The target is the ComK protein from Anaerobranca, possibly one domain of it.

Target, numbered sequentially: MKKNDLGKIIREIAAIIPIYLPGRGIASQIHLKKGEVLLDKRDSKKIVADLAALLAVDLGGLKKFVRLKLNIRNTVPLPLNPELLFVPIRVRKPVVPRDCATGYFNYFCIEDVLEKDKFAQIILVDGKKIDTIQRERTIRNTILFANLAYREWQFNYVNPFVKGVGKELYKSAKLEMIKNIMEDDFRY

Starting nanobody, numbered sequentially along the chain shown rather than by an antibody scheme: QVQLQESGGGLVQAGGSLRLSCAASGSTFRRGSFGWYRQAPGKEREFVATIFWLGDADYADSVKGRFTISRDNAKNTVYLQMNSLKPEDTAVYYCAVYGSGGWSGPFEFDYWGQGTQVTVSS

Here is the predicted structure of the unmutated complex.
């Protein structure tokens, strides 16, 4: 059965972009690292949920963890595994009620963010440019929060299992996290 | 750049069958993601069928049970098998490919064919 073949491409996913198929409704483009683009019947949120299930990730629990650690209330970055960290960016206005307008970009596949008119484009590692409806500063802040979420996630899965020596690594990682929050490498 | 060429259109009596083909060229695509749309004179283009990368398909209500979309990834070709044709199926049929080309917005298909005429007589 070909039900949920996402496992075959999971290491190749660069972005999941919600689209509207005229006359049919909502679907998604799955952008792969090497340039192939797949049309998937599911909306982008459903694909992310199915990926989390394939990775045995409790998505609800992960969202609560990220919200608590970063003290944020909105759509949150999603570290699903060491190679897959979704950065949620709005890419279009909803066409119908409950339309998912959020694109999910793999943090590790974001090459750059460039201004375009009043919004910004995300540049993927294969050179593709994906239009968004968010300003460059907003996107860069979301990328920063994704990095912080990833570091908190790694720390909680790695550091609690390293006795003794882990206390110094924990202190160093926490200080690095604070430094990264204060660092202005995407600003001005 | 992908080029799309539809074929298989023609004149057929009501109740008859036709099979449309859409061959893609110019770049390699895998697990092809295709749509069929149609436009009758004086009407807006309407959705007919879509095949997704996993091979599942959706159809417009007006064609469910009569039309079948399929693909041959080795030939980079998609097919629309049209059975039990009705005069209201008369239209130019367009093939469209999603997601292999340009940086179009979320409301536009990447590539379209030139269309093939299907005429169903009473």
């Amino acid at each position: 059965m070909k039900k949920n073949d996402l496992g075959k491409i999971i290491r190749e996913i660069a972005a999941i972009i919600p689209i509207y198929l005229p006359g049919r409704g909502i679907a998604s483009q799955i952008h792969l690292k090497k340039g192939e683009v797949l049309l998937d019947k599911r909306d982008s949120k459903k694909i992310v949920a199915d990926l989390a299930a394939l990775l045995a990730v409790d998505l609800g629990g992960l969202k609560k963890f990220v919200r608590l650690k970063l003290n944020i209330r909105n759509t949150v970055p999603l570290p699903l595994n060491p190679e897959l960290l979704f950065v949620p960016i709005r890419v279009r206005k909803p066409v119908v009620p409950r339309d998912c307008a959020t694109g999910y970009f793999n943090y590790f596949c974001i090459e750059d963010v460039l201004e375009k008119d009043k919004f910004a484009q995300i540049i993927l590692v294969d050179g593709k440019k994906i239009d968004t409806i968010q300003r460059e500063r907003t996107i860069r802040n979301t990328i920063l929060f994704a990095n912080l979420a990833y570091r908190e996630w790694q720390f909680n899965y790695v550091n609690p299992f390293v006795k003794g020596v882990g206390k110094e690594l924990y202190k160093s990682a926490k200080l690095e996290m604070i430094k990264n929050i204060m660092e202005d490498d995407f600003r001005y | 750049q992908v080029q799309l060429q539809e074929s298989g259109g023609g004149l057929v009596q009501a109740g008859g069958s036709l099979r449309l083909s859409c061959a893609a060229s110019g770049s390699t695509f895998r697990r092809g993601s295709f749509g069929w749309y149609r436009q009758a004179p004086g009407k807006e283009r309407e959705f007919v069928a879509t095949i997704f990368w996993l091979g599942d398909a959706d159809y417009a209500d007006s064609v469910k049970g009569r039309f079948t979309i399929s693909r041959d990834n080795a030939k980079n070709t998609v097919y629309l098998q049209m059975n039990s044709l009705k005069p209201e199926d008369t239209a130019v049929y367009y093939c469209a490919v999603y997601g292999s080309g340009g940086w179009s917005g979320p409301f536009e298909f990447d590539y379209w064919g030139q269309g093939t005429q299907v005429t169903v007589s009473s």

Every structure and every binding outcome here is computed by structure prediction; none has been measured.

## Step 1: Y98L

The first substitution is in CDR3. In the parent, the starting design, Y98 lies against L21 and L39, two leucines on the target's strands. Y98L swaps its aromatic ring for a smaller aliphatic chain.

Predicted affinity stays about the same, so the parent is kept. The modelled pose shifts, and L98 now rests on Q29, V37, L38 and L39. Leucine is still greasy enough for this largely hydrophobic patch, which may be why little changes.

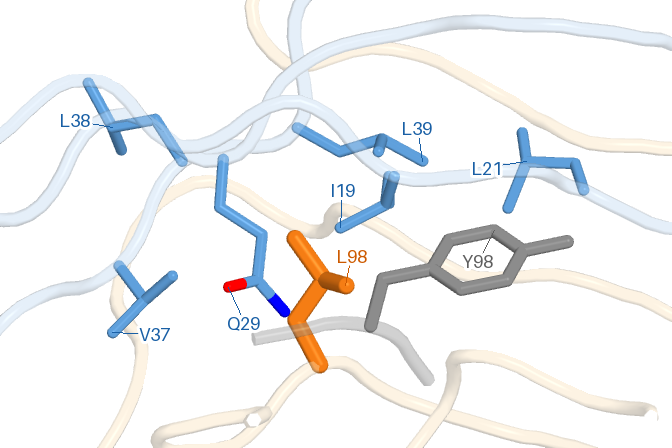
Y98L, with the old side chain in gray, the new one in orange and target residues, including L21, V37 and L39, in blue. These views use one predicted model apiece and draw its polar contacts as dashes; a bond that most other predictions lack is treated as absent in the text.

## Step 2: L54F

L54, in CDR2, touches the target's helix at D5. L54F puts a larger, aromatic side chain in the same place.

The substitution is expected to reduce affinity, and the parent stays. F54 still contacts D5, while D58 elsewhere in CDR2 loses its packing against R24. A likely reason is that extra hydrophobic bulk gains little beside a charged aspartate.

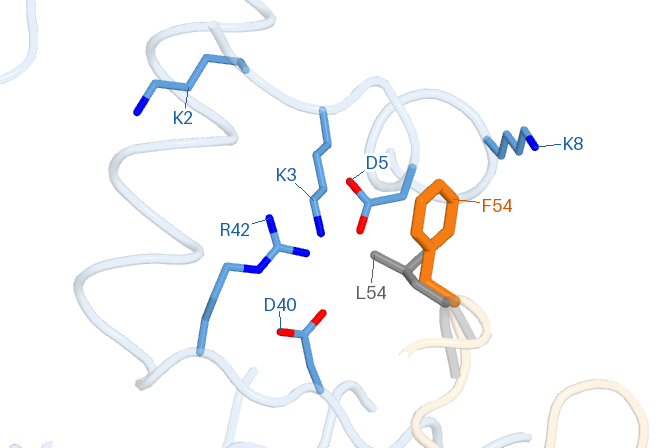
L54F beside D5, with K2, D40 and R42 also drawn.

## Step 3: D58G/G99L/P106Y

Three substitutions arrive together. D58, in CDR2, forms salt bridges with R24 and K41. In CDR3, G99 only grazes Q29, V37 and K128, while P106 packs on I19 and R92 and shares a backbone-to-backbone hydrogen bond with Y20.

Predicted affinity decreases, and the parent is retained. The nanobody is now modelled in a different pose: G58 lies near M177 and N180, the backbone of L99 hydrogen-bonds to R151, and Y106 packs on Q154 and V158. Glycine cannot replace the charge of D58, which may contribute, but the three effects cannot be separated.

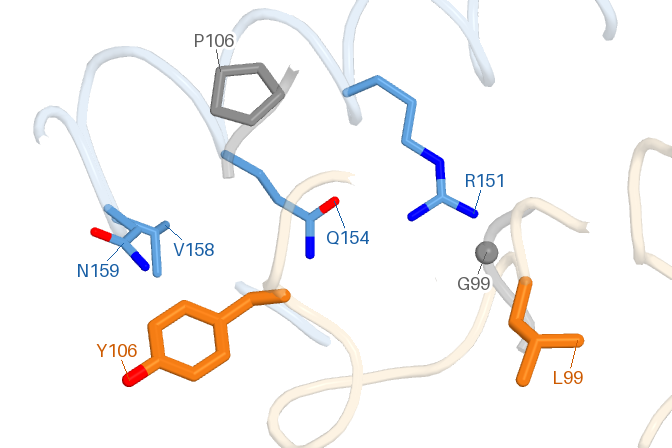
P106Y and G99L near R151, Q154 and V158, with the old binder laid onto the new pose.

## Step 4: F107D

F107, in CDR3, packs on Y20, R92 and V95. F107D replaces this large aromatic side chain with a small, negatively charged one.

The substitution is expected to enhance affinity greatly, and the result becomes the new parent. D107 forms a salt bridge with R92, and its side chain hydrogen-bonds to the backbone of Y20. Elsewhere, R31 gains a salt bridge with E12. The likely benefit is an acid placed beside a basic arginine.

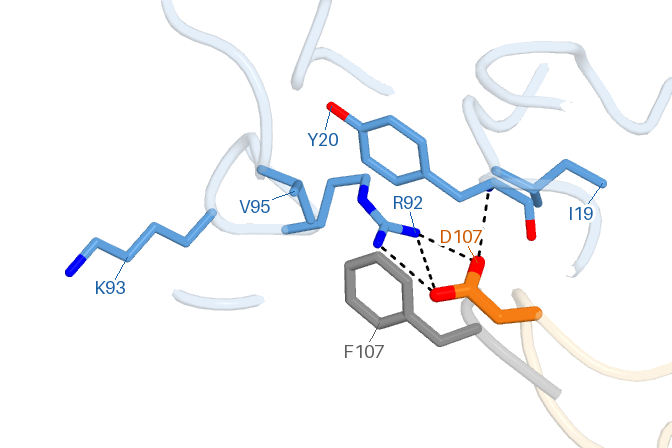
F107D, with Y20, R92 and V95 among the target residues drawn.

## Step 5: P106T

Next to D107, P106 now makes only slight contact with I19, Q29 and R92. P106T introduces a side chain that is similar in size but polar.

Predicted affinity is essentially unchanged, and the parent is kept. T106 brushes Q29 alone, while W103 picks up a hydrogen bond to Q29 and D58 packs on K41. A side chain with so little contact probably has little to lose.

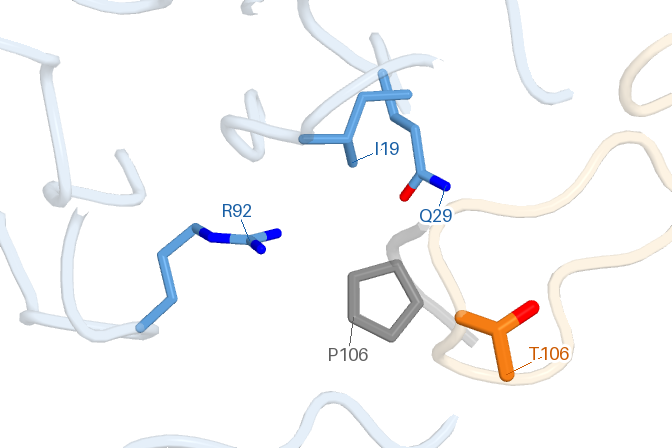
P106T, with I19, Q29 and R92 drawn.

## Step 6: S33I

S33 sits in CDR1, where its side chain hydrogen-bonds to the backbone of L39 and packs on the same residue. S33I trades this small polar group for a branched hydrophobic one.

The substitution is expected to reduce affinity, so the parent stands. I33 still packs on L39, but isoleucine's side chain cannot hydrogen-bond, which probably accounts for part of the loss. The pose also shifts: D56 gains a salt bridge with K41, while R31 loses its link to E12 and D107 its link to R92.

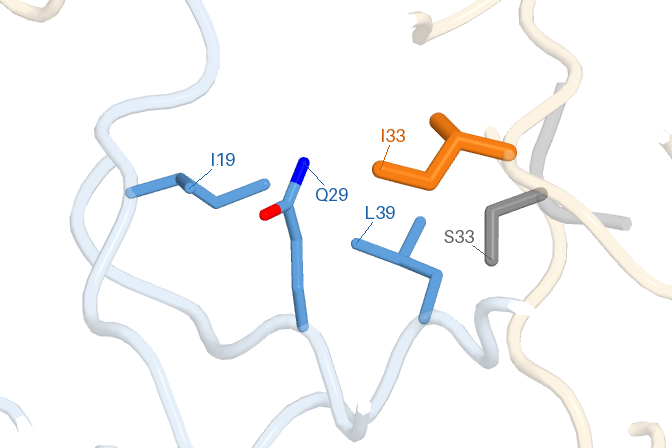
S33I near L39, Q29 and I19, with the old binder laid onto the new pose.

## Step 7: G32S/G99D/P106T

This step combines one CDR1 substitution with two in CDR3. G32 has no steady target contact, G99 only grazes V37, and P106 lightly touches I19, Q29 and R92.

Predicted affinity increases, and the triple variant becomes the parent. None of the new side chains makes a substantial contact of its own. Nearby, however, S100 now hydrogen-bonds to E36 and pairs backbone to backbone with V37, and W103 packs on V37. D107 gives up its hydrogen bond to Y20. P106T alone is neutral in the previous parent, but the gain cannot be assigned to any one substitution; a rearranged CDR3 is a plausible cause.

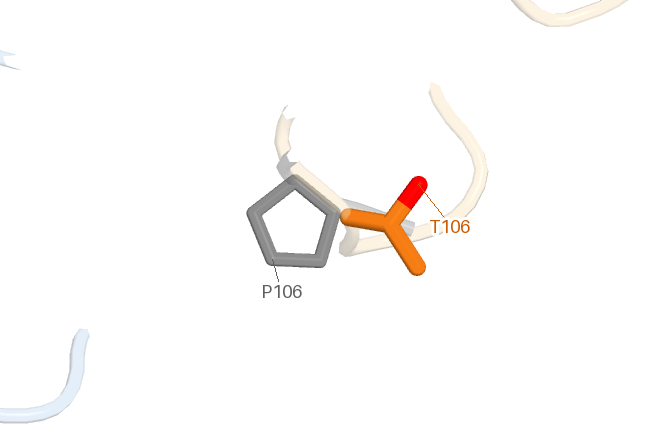
P106T, with the old binder laid onto the new pose and no target residue close enough to be drawn.

## Step 8: W53I

W53, in CDR2, reaches both the helix and a strand. It packs on D5, I9, L38 and D40, hydrogen-bonds to D40, and pairs backbone to backbone with L39. W53I leaves a much smaller aliphatic side chain.

Predicted affinity drops sharply, and the parent is kept. The model no longer settles on a trustworthy pose, so new contacts cannot be read. Isoleucine lacks both the breadth of tryptophan and its side-chain hydrogen bond, which likely explains much of the loss.

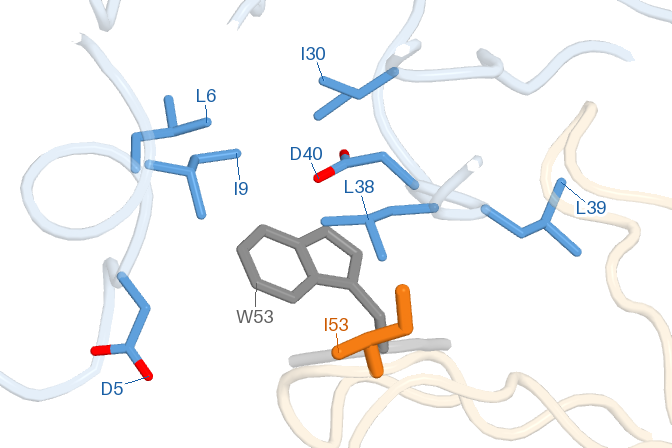
W53I among I9, L38 and D40, with the variant laid onto the earlier design's pose.

## Step 9: Y98L

The substitution from step 1 returns in a changed setting. Y98 now hydrogen-bonds to Q29 and packs on L39.

This time it is expected to reduce affinity greatly, and the parent remains. L98 packs on V37 and L39, but S100 loses its hydrogen bond to E36, and W103 loses its packing on H31 and V37. The aromatic ring may help hold this newer CDR3 arrangement, which the design in step 1 did not have.

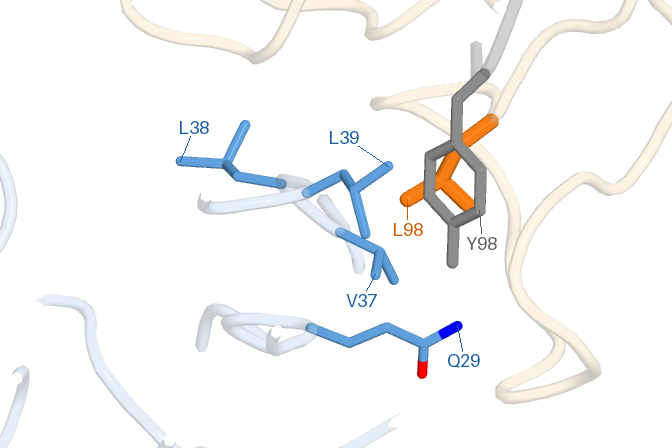
Y98L, with Q29, V37 and L39 among the target residues drawn.

## Step 10: L54D

L54 still packs on D5. L54D places a negative charge there, close to the acids D5 and D40 but also within reach of the basic R42.

Predicted affinity increases, and this variant becomes the parent. D54 forms a salt bridge with R42 despite its acidic neighbors. D56 gains a salt bridge with K41, and the backbone of T106 a hydrogen bond to Q29. Attraction to R42 probably outweighs the repulsion.

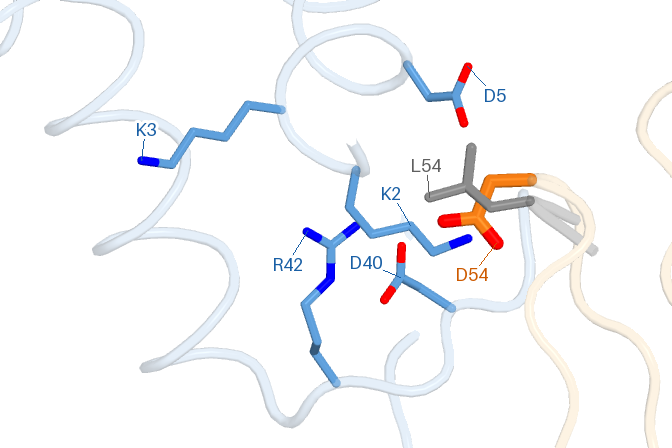
L54D between D5, D40 and R42.

## Step 11: D54R/Y98L/W103Y

D54 holds its salt bridge with R42, Y98 hydrogen-bonds to Q29 and packs on L39, and W103 lies across Q29, H31, V37, K128 and I130. All three are replaced at once.

Predicted affinity falls steeply, and the parent is unchanged. R54 contacts K2 and sits near the like-charged R42, L98 keeps only L39, and Y103 moves toward I17, I19 and V91. Charge repulsion at R42 may contribute. Y98L is costly alone in step 9, but the shares here remain unknown.

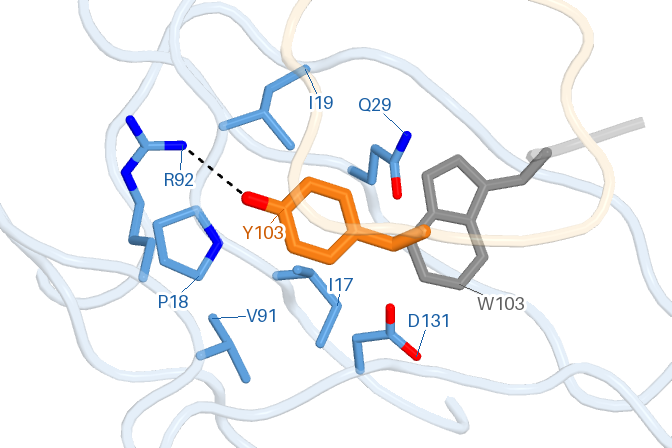
W103Y near I17, I19 and V91, with the old binder laid onto the new pose.

## Step 12: R31S/D107V/E108D

R31, in CDR1, forms salt bridges with E12 and E36 and packs on L38. In CDR3, D107 now packs on I19, and E108 barely meets P22. The substitutions remove one positive charge, replace one acid with a hydrophobic residue and shorten another.

The combination is expected to reduce affinity greatly, so the parent stays. S31 finds no steady partner, V107 packs on I19 and pairs backbone to backbone with Y20, and D108 still only skims P22. Loss of R31's charge pairing is a likely contributor, though no substitution is isolated.

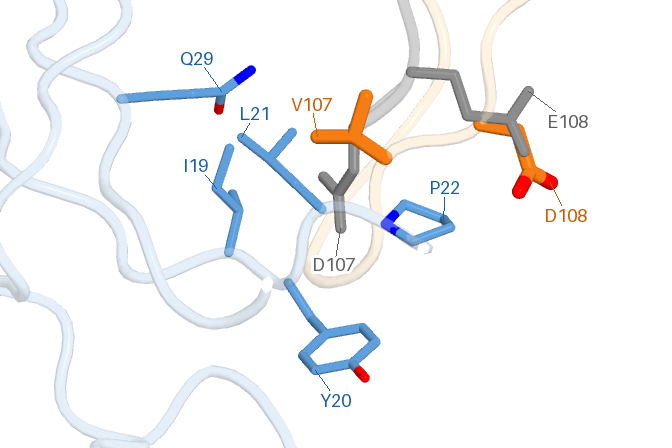
D107V and E108D, with I19, Y20 and P22 among the target residues drawn.

## Step 13: D107I

Here position 107 is tested alone. D107 packs on I19, and D107I makes the side chain larger and hydrophobic.

Predicted affinity decreases sharply, and the parent is retained. I107 actually packs on both I19 and L21, so its own contacts do not explain the result. Elsewhere, S100 loses its hydrogen bonds to E36 and V37, and that disturbance may matter more.

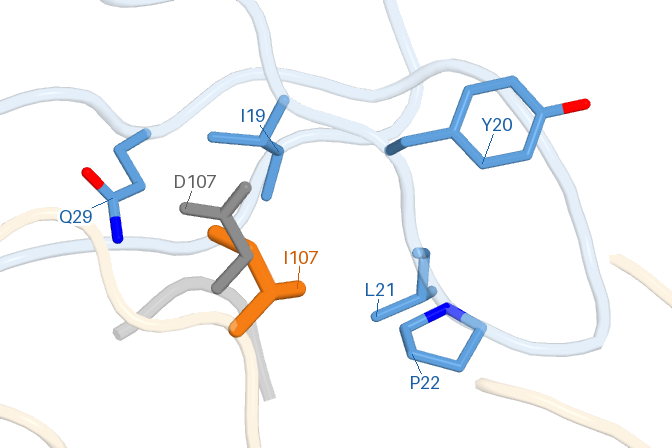
D107I, with I19, Y20 and L21 among the target residues drawn.

## Step 14: F109V

F109, near the end of CDR3, packs on L21. F109V keeps the hydrophobic character but removes the ring.

The substitution is expected to reduce affinity, and the parent is kept. V109 has no steady target contact, probably because it is too small to fill the same space. Y98 moves onto L21 but gives up its hydrogen bond to Q29.

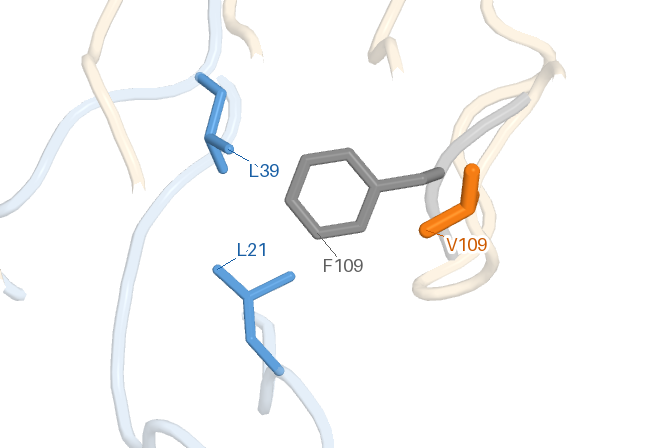
F109V, with L21 and L39 drawn.

## Step 15: D58Y

D58 forms a salt bridge with R24 and packs on K41. D58Y exchanges its negative charge for a large aromatic ring.

A large drop in affinity is predicted, and the parent stays. Y58 still packs on R24, but tyrosine offers these two basic residues no opposite charge, the probable source of the loss.

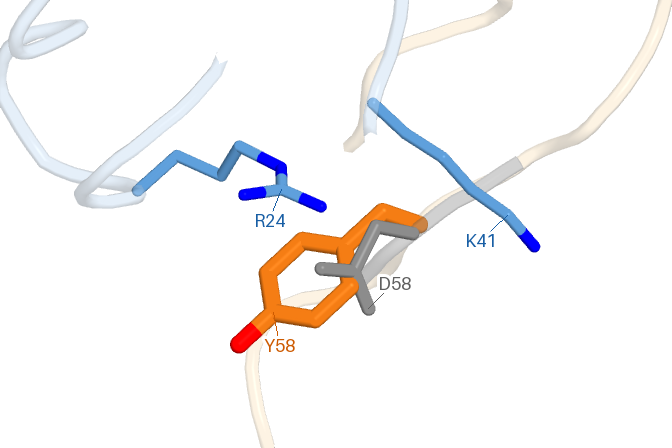
D58Y beside R24 and K41.

## Step 16: G55D/Y98F/W103S

G55, in CDR2, barely reaches K2. Y98 hydrogen-bonds to Q29 and packs on L39, while W103 covers Q29, H31, V37, K128 and I130. Together the substitutions add an acid, remove a hydroxyl and cut away a large ring.

Predicted affinity is about the same, and the parent is not replaced. D55 has no steady contact and S103 only skims V37 and K128, but F98 spreads over Q29, V37 and L39. Its retained ring may offset some of the lost tryptophan surface.

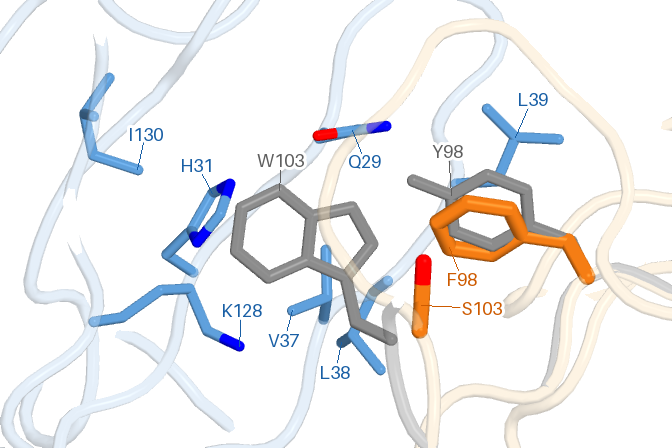
Y98F and W103S, with Q29, V37, L39 and I130 among the target residues drawn.

## Step 17: F52I

F52, in CDR2, packs on L21, L39, D40 and K41. F52I substitutes a smaller, non-aromatic side chain.

Predicted affinity decreases greatly, leaving the parent in place. I52 keeps L39, D40 and K41 but no longer reaches L21, and neighboring W53 loses its backbone pairing with L39. The smaller side chain probably supports this region less well.

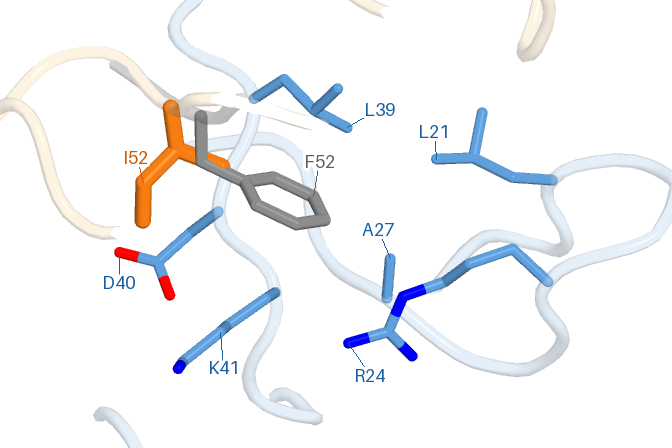
F52I, with L21, L39, D40 and K41 among the target residues drawn.

## Step 18: E108N

E108 only brushes P22. E108N keeps a similar size but removes the negative charge.

The substitution is expected to reduce affinity, and the parent remains. N108 touches P22 just as lightly, so the direct contact explains nothing. Losses appear elsewhere, at Y37 with P22, F52 with L21 and S100 with E36, without a clear cause.

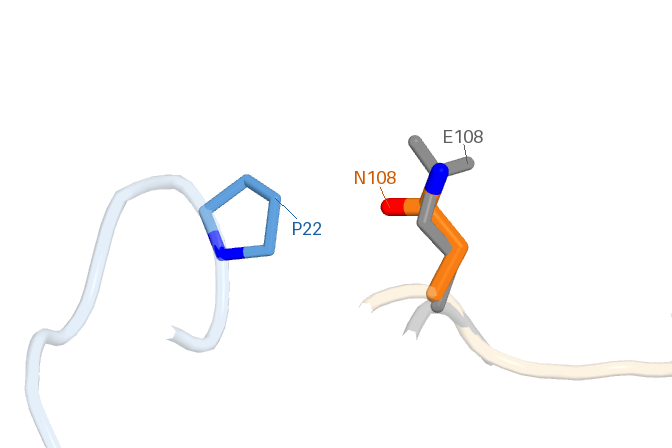
E108N beside P22.

The best design overall is the parent set in step 10, which carries G32S, L54D, G99D, P106T and F107D. Its predicted affinity is far higher than that of the starting nanobody.

Final nanobody: QVQLQESGGGLVQAGGSLRLSCAASGSTFRRSSFGWYRQAPGKEREFVATIFWDGDADYADSVKGRFTISRDNAKNTVYLQMNSLKPEDTAVYYCAVYDSGGWSGTDEFDYWGQGTQVTVSS

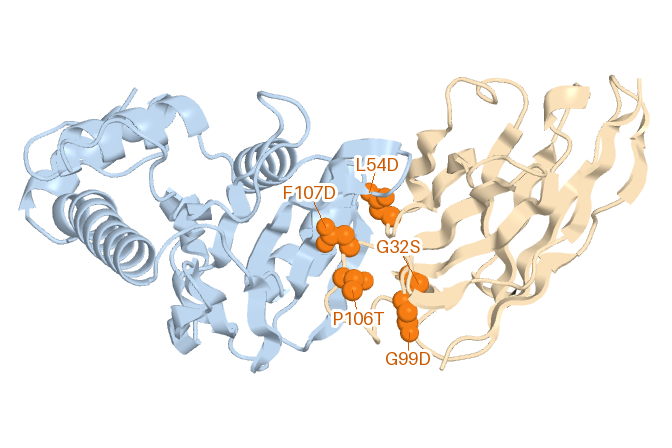
The final complex, with the target in pale blue, the binder in pale orange and the side chains that differ from the start as orange spheres.

## What this target wants from a binder

The predictions favor a binder that joins broad aromatic contacts to well-placed charges. In CDR2, W53 and F52 cover the region around L38 to K41, and replacing either with isoleucine is costly. F109 is preferred over the smaller valine. Position 98 seems to want an aromatic ring in the later designs: leucine is harmful there, though neutral at the start, and phenylalanine is tolerated in a combination.

The target's basic residues call for acids. D58 suits R24 and K41, and D54 suits R42. At 54, phenylalanine does worse than leucine, and arginine appears only in a poor combination. Aspartate is also favored at 107, where phenylalanine and isoleucine do much worse and valine fails in company, although the contacts do not fully explain why. Conversely, R31 matches the acidic E12 and E36, but its value is untested alone.

At position 33, a small side chain able to hydrogen-bond to the backbone of L39 is preferred over isoleucine. E108 is favored over asparagine for unclear reasons. W103 makes wide contact, yet one combination without it holds steady, so it may be less essential than it looks. The main things to avoid are shrinking the CDR2 aromatics, removing the acid at 58 and placing hydrophobic side chains at 107.